# Fitting a minibinder to a charged face of cytochrome c

A surface covered in charges and amides poses a hard chemical problem. Water already solvates those groups well, so a binder has to replace whatever hydrogen bonds it displaces. This site on cytochrome c from Pelistega suis was such a surface, and the design facing it was a 72-residue minibinder. All structures and binding outcomes here were computed, not measured.

Target sequence: MKKILGAACMVLAASSVQAQSFQSTDDAIAYRQGAFQVLAAHVGRLRPVVRGQVPYNAEAVEDVVELIETLAELPWAGFGPGTEGGNSKKDIWANNKAFEDTRTQFIVNVKALKEAADKGDLELVKKSFNEVGQSCRTCHDNFRHKR

Starting binder: DDDYDPEVELVTLDELPANLEFILEQFAKPVYNTPATRERILRKFEKFRKKFADSPEALRLIDEADRRIRAA

Predicted starting complex, target first:
Amino acid sequence: MKKILGAACMVLAASSVQAQSFQSTDDAIAYRQGAFQVLAAHVGRLRPVVRGQVPYNAEAVEDVVELIETLAELPWAGFGPGTEGGNSKKDIWANNKAFEDTRTQFIVNVKALKEAADKGDLELVKKSFNEVGQSCRTCHDNFRHKR
Amino acid sequence: DDDYDPEVELVTLDELPANLEFILEQFAKPVYNTPATRERILRKFEKFRKKFADSPEALRLIDEADRRIRAA
């Protein structure tokens, strides 16, 4: 669905609400790296709560998890065809099914965390947070270059 | 930094059995059952052995989890 790319130049003045596209591979890489950084920062806000280092405030946790759920949808647009690069392994594109399965499991885990947060159930939040963490680590194990 | 694992630092002896079962349950899921993830888990088990070296019971639990990961 790349029919609008380049055709949406300013000369035509037509407004389009088509799928997002990037001006360059470097822009796609910067986008997904930034999206992951914002996501990781907000996931990190839950860590002291889950570890019992700060009191559990159910409403505050709900607000953070709602934000996490939104942010979890964002990075994937940056992995379109031709966006190889950054710290990403080529397996993302060469073995795309495995990458998409990992993405799906991550999204499922984030939805479970949202459900736990909505219930105000700290033990369920702890469990689902650990499952989100596992999906993050597995994606890194298989699809991110080791430094 | 690949050697640092904050979970290993934080898990207590009392929490170890539940932590090992969580790892095994997650690795049983096909999406997580990959050579790279198995390798990370086995390295984590070596760090657990160092941390809990003075507990024969902990070492026994870790050895059993190790066998289950390798067989999975």

Each step made one or more swaps in the running best, and they were carried forward only if the prediction improved. Swapped residues always belong to the binder, and target residues are identified as such.

## Helix 1 and the central contacts

Step 1 was E7D, and the variant was expected to bind about as well as the starting design. The glutamate in helix 1 had only grazed the target's R137, and the shorter aspartate found no lasting partner. There was probably little to lose, and E7 stayed.

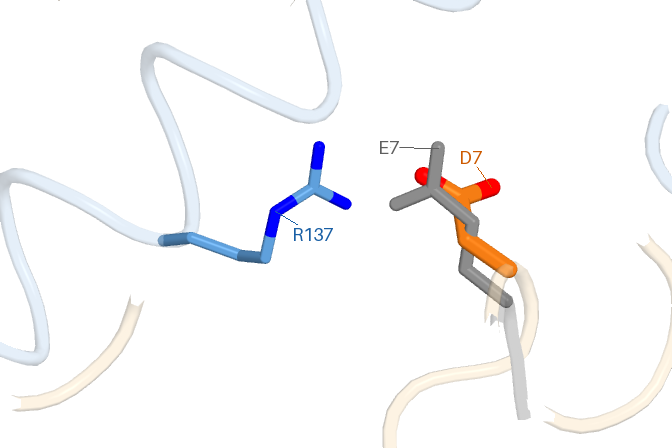
E7D beside target R137, with the old side chain in gray, the new one in orange and the target's residues in blue. Only one of the repeated predictions is pictured each time, with dashes for its possible hydrogen bonds; the description keeps to bonds found in a majority of the models.

With V31S, Y32H and A36V in place, step 2 was predicted to bind far worse. In the binder's central loop, V31 had rested on target D101, T102 and Q105, while Y32 lay against target Q105, Q134, S135 and T138 and hydrogen-bonded to its N109. A36, in helix 3, had touched target D141. The variant could not be placed reliably, and the step did not separate the three swaps.

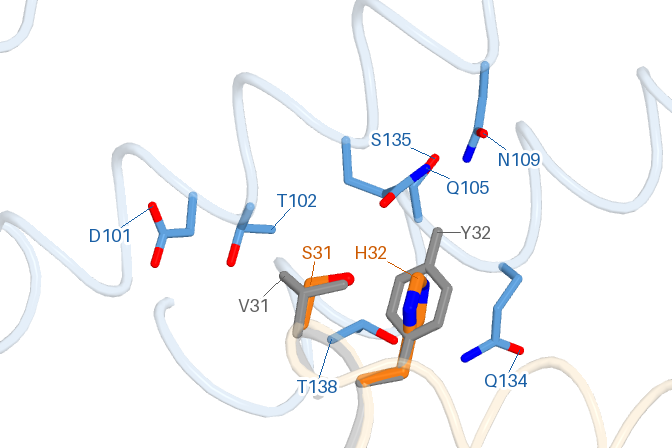
Y32H and V31S, overlaid on the earlier design's pose, with target D101, T102, Q105, N109, Q134, S135 and T138.

Step 3 combined L10A, F22M and R40K, and in the model it fell far short of the running best. L10 had leaned on target R51, and F22 in helix 2 on target N130 and E131. R40 in helix 3 had lain against target R137 and formed a salt bridge with target D141. Each swap kept the broad chemical class but changed the shape, and no dependable binding mode emerged.

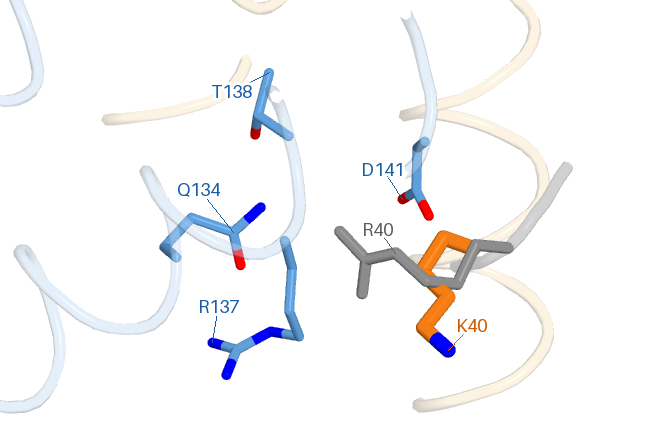
R40K with target Q134, R137, T138 and D141.

The L10D variant of step 4 was expected to bind more tightly than the running best. Aspartate kept leucine's contact with target R51 and added a salt bridge to it. Giving the arginine's positive charge a partner likely explained the gain, and D10 was carried forward.

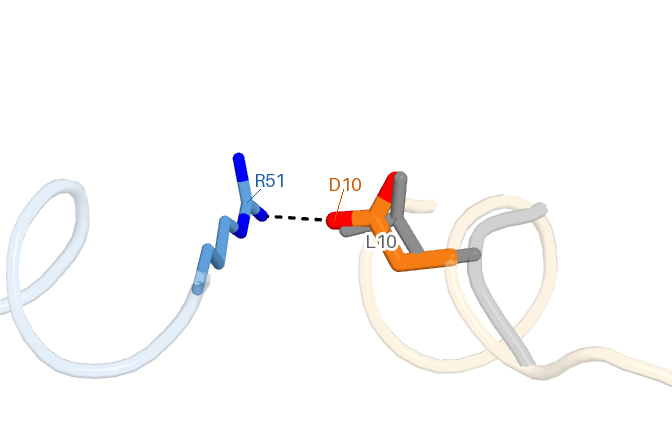
L10D beside target R51.

With A36V alone, step 5 was predicted to bind much worse. Alanine had sat against target D141, and with valine the complex had no convincing arrangement. Two extra methyl groups probably did not fit so close to the target. This swap could have been enough to sink step 2, though that did not clear the other two.

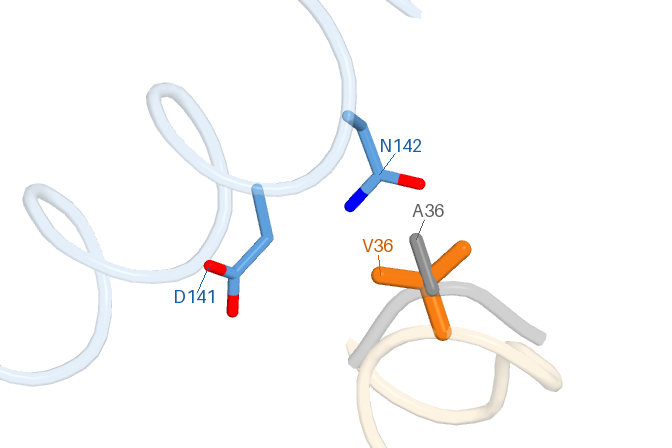
A36V with target D141 and N142.

## The N-terminal segment and the central loop

Step 6 brought D3E, P6Y and I23T, and the modelled binder outbound the running best. D3, in the N-terminal loop, had lacked a stable partner, whereas the longer E3 formed a salt bridge with target R144. P6 had only brushed target R51, while Y6 lay against target R47, a reasonable pairing because aromatic rings associate well with arginine. Position 23 made no lasting contact either way. All three were kept, with their individual shares unresolved.

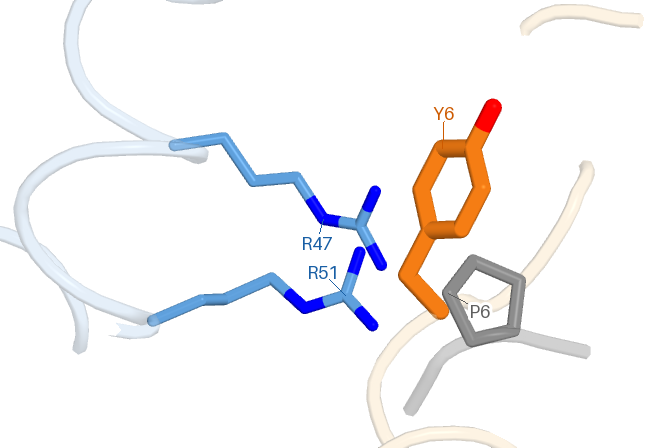
P6Y with target R47 and R51.

The Y6D and Y32F variant of step 7 was expected to bind less tightly. D6 lost the contact with target R47 despite its complementary charge. F32 preserved the ring's packing but, lacking a hydroxyl, gave up the hydrogen bond to target N109. Either loss could have mattered.

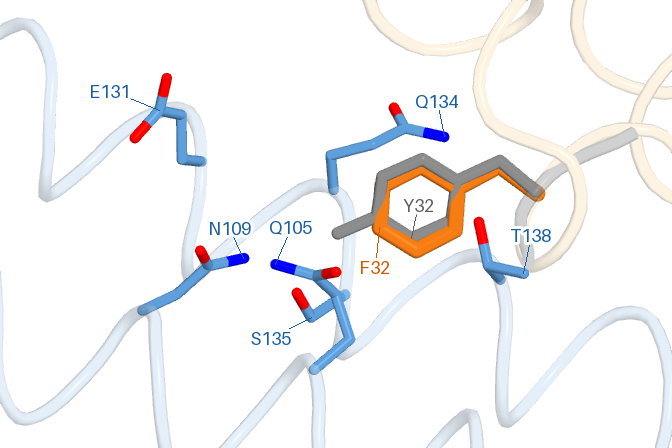
Y32F with target Q105, N109, E131, Q134, S135 and T138.

With N19K in helix 2 and E39A in helix 3, step 8 was predicted to bind better. Neither position engaged the target steadily before or after. Elsewhere, the binder's E7 settled against target R137, and its D10 lost a salt bridge with target R47. These contacts did not clearly explain the gain. Both swaps joined the running best.

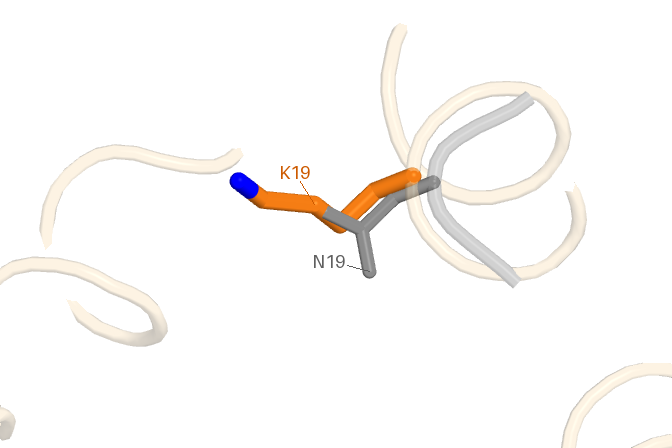
N19K, with no target residue near enough to be drawn.

Step 9 paired Y32N with R43L and badly underperformed in the model. N32 touched and hydrogen-bonded to target T138, a small remnant of tyrosine's broad footprint. L43 removed a positive charge near target K146 but made no steady contact. The binder's E3, Y4 and E7 also lost interactions with target R144, H140 and R137, respectively. The missing ring seemed the likelier cause, although it was not tested alone.

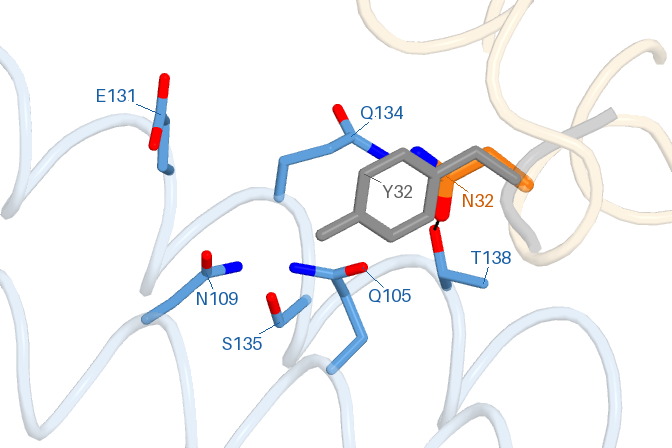
Y32N with target Q105, N109, E131, Q134, S135 and T138.

The R40Q and R43D variant of step 10 was expected to bind far less tightly. The two arginines had sat near the target's positive R137 and K146, so the swaps might have eased repulsion. However, glutamine could not preserve the salt bridge to target D141, which may have mattered more. The model found no trustworthy placement.

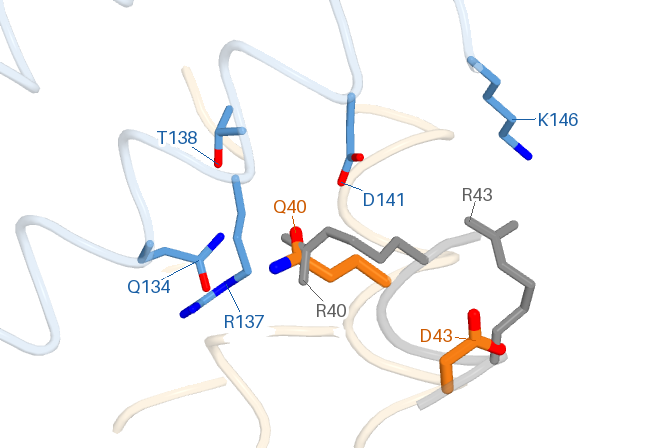
R40Q and R43D with target Q134, R137, T138, D141 and K146.

With Y6F and V31A, step 11 was predicted to bind much worse. F6 still rested on target R47, but A31 lost valine's contacts with target D101, T102 and Q105 and merely skimmed its T138. The binder's Y4 gained packing against target H140, while its E3 bridge and E7 packing disappeared. The pattern suggested, without proving, that the loop needed valine's bulk.

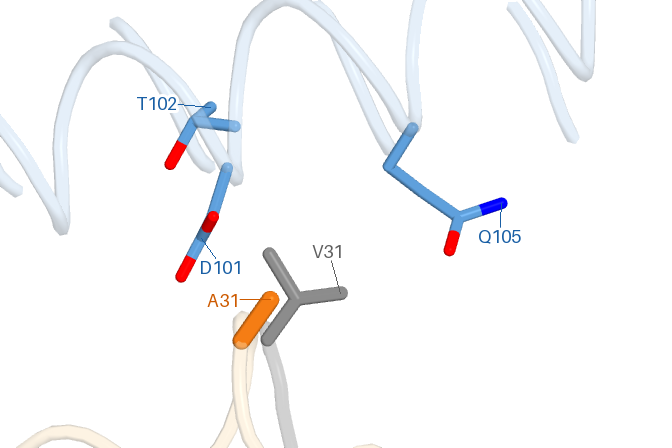
V31A with target D101, T102 and Q105.

Step 12 made E3D, Y6D and K19N, and its computed binding trailed the running best. D3 only brushed target H140 and R144, with no salt bridge, and D6 left target R47. Position 19 still had no steady partner. The binder also lost Y4's hydrogen bond and E7's packing, consistent with a loosened N-terminal segment.

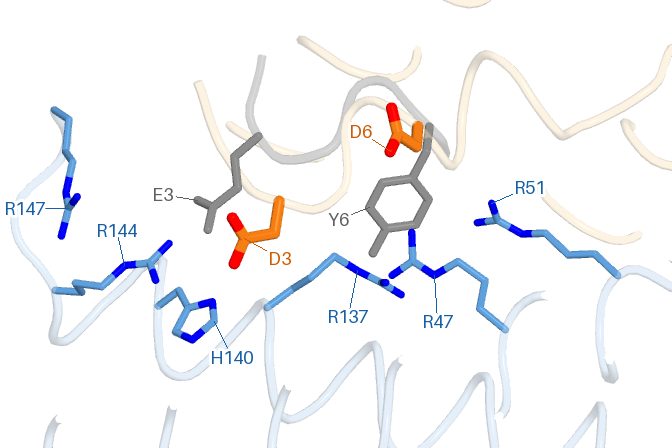
E3D and Y6D with target R47, R51, R137, H140, R144 and R147.

## Across the three helices

The F22Q variant of step 13 was expected to bind far less tightly. Phenylalanine had covered target N130 and E131, whereas glutamine contacted only N130, adding a hydrogen bond. The binder's E7 and Q26 gained hydrogen bonds in that patch too, but its E3, Y4 and E7 lost interactions with target R144, H140 and R137. New polar bonds, which must compete with water, apparently could not replace the ring's packing.

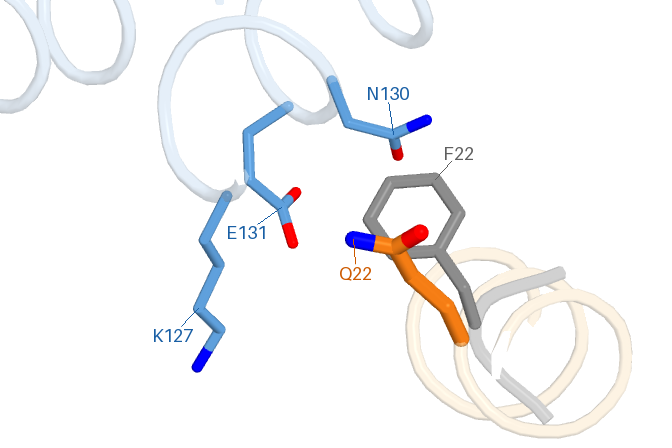
F22Q with target K127, N130 and E131.

With E3D, Y6P and D10L restoring three starting residues, step 14 was predicted to bind much worse. The salt bridges to target R144 and R51 vanished, as did the ring contact with target R47, although L10 still touched R51. The binder's Y4 also lost its hold on target R137 and H140. Together, these positions seemed to fasten that end of the binder.

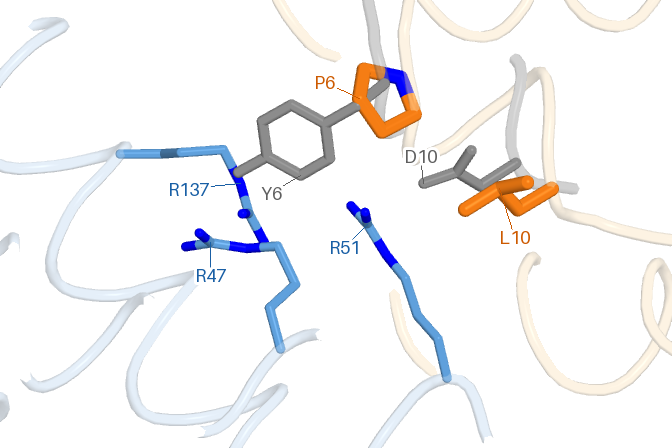
D10L and Y6P with target R47, R51 and R137.

Step 15 combined Q26H and R40V, and the modelled binder fell well behind. Q26 had lain against target Q134, and valine offered neither the reach nor the charge that R40 had presented to target D141. Without a reliable structure, the two effects could not be disentangled.

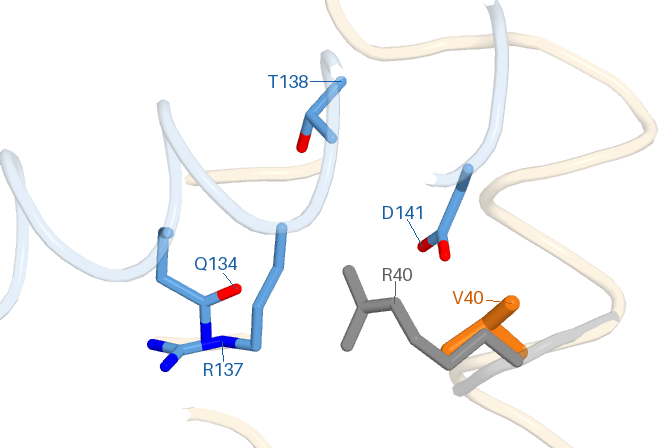
R40V with target Q134, R137, T138 and D141.

The D10S variant of step 16 was expected to bind much more weakly. Serine scarcely reached target R51 and could form no salt bridge, and the binder's E3 and Y4 lost their interactions as well. Alongside the leucine comparison, this suggested that position 10 benefited from negative charge, beyond simply being small and polar.

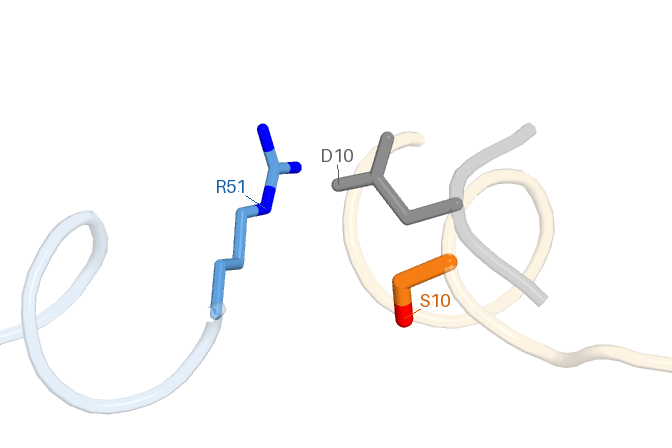
D10S beside target R51.

With E3D alone, step 17 was predicted to bind worse. Both acids formed a salt bridge with target R144 here, so the contacts did not explain the difference. Glutamate's extra methylene may have allowed a more comfortable geometry.

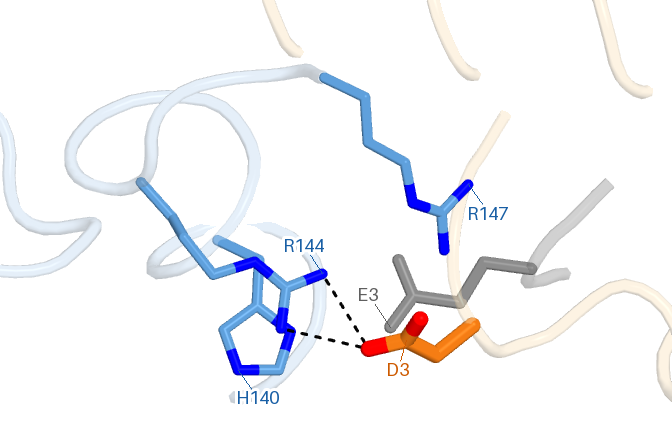
E3D with target H140, R144 and R147.

Step 18 introduced Q26F, T34S and A36S, and it greatly underperformed in the model. Q26 had met target Q134, T34 in the loop had touched and hydrogen-bonded to target N142, and A36 had abutted target D141. No credible complex emerged. Added bulk at 26 or 36, or the missing methyl at 34, could each have contributed.

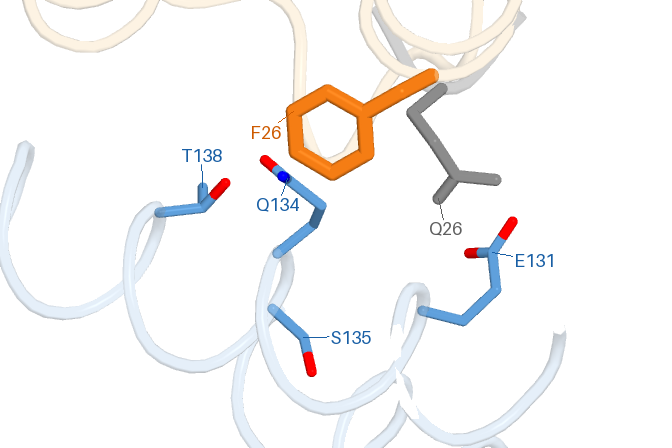
Q26F with target E131, Q134, S135 and T138.

The R40L variant of step 19 was expected to bind far less tightly, and its position on the target was uncertain. Leucine offered hydrocarbon surface but could not replace arginine's salt bridge to target D141. This single swap suggested that R40's contacts outweighed any repulsion from target R137.

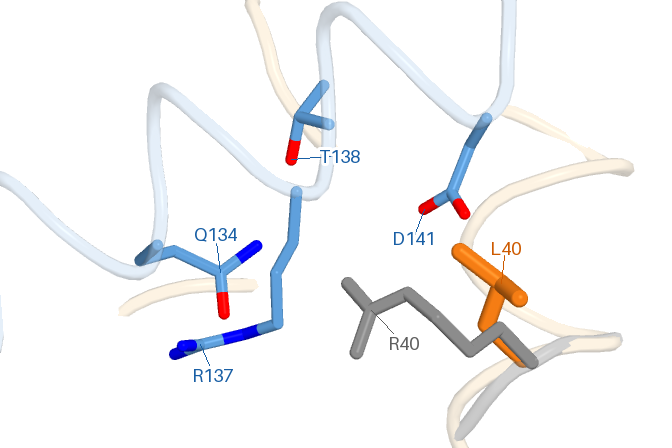
R40L, overlaid on the earlier design's pose, with target Q134, R137, T138 and D141.

## The whole interface

The overall best design came from step 8 and carried D3E, P6Y, L10D, N19K, I23T and E39A. It was predicted to bind far better than the start, with a confidently modelled interface.

Final binder: DDEYDYEVEDVTLDELPAKLEFTLEQFAKPVYNTPATRARILRKFEKFRKKFADSPEALRLIDEADRRIRAA

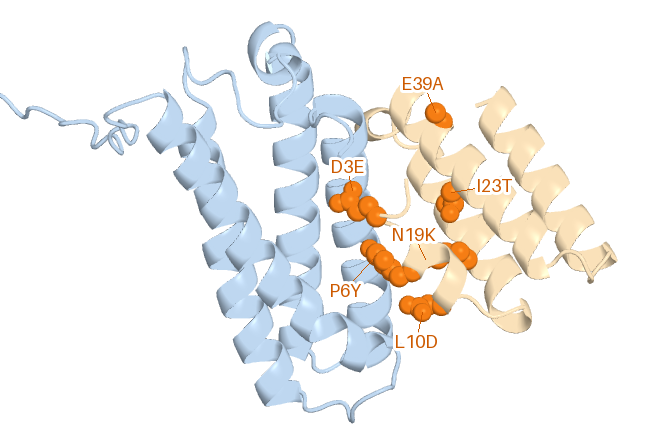
The final complex, with the target in pale blue, the binder in pale orange and side chains that differ from the start as orange spheres.

The predictions favored giving the target's arginines well-placed partners: aspartate at binder position 10 for R51, glutamate at 3 for R144 and, less certainly, an aromatic ring at 6 for R47. The binder's Y4 and E7 supported this region against target R137, with Y4 also hydrogen-bonding to target H140.

Elsewhere, single swaps supported keeping the binder's aromatic F22 over target N130 and E131, and its small A36 and long, positive R40 against target D141. Combined swaps pointed more tentatively to branched V31, Y32 with its ring and hydroxyl, and polar Q26 and T34. The binder's T37 hydrogen-bonded to target D141 and N142 but was never varied.

The predictions argued against enlarging position 36, shortening the acid at 3, removing the charge at 10 or 40, and trading aromatic rings for small polar groups. Even on this polar surface, they favored close packing alongside matched charges.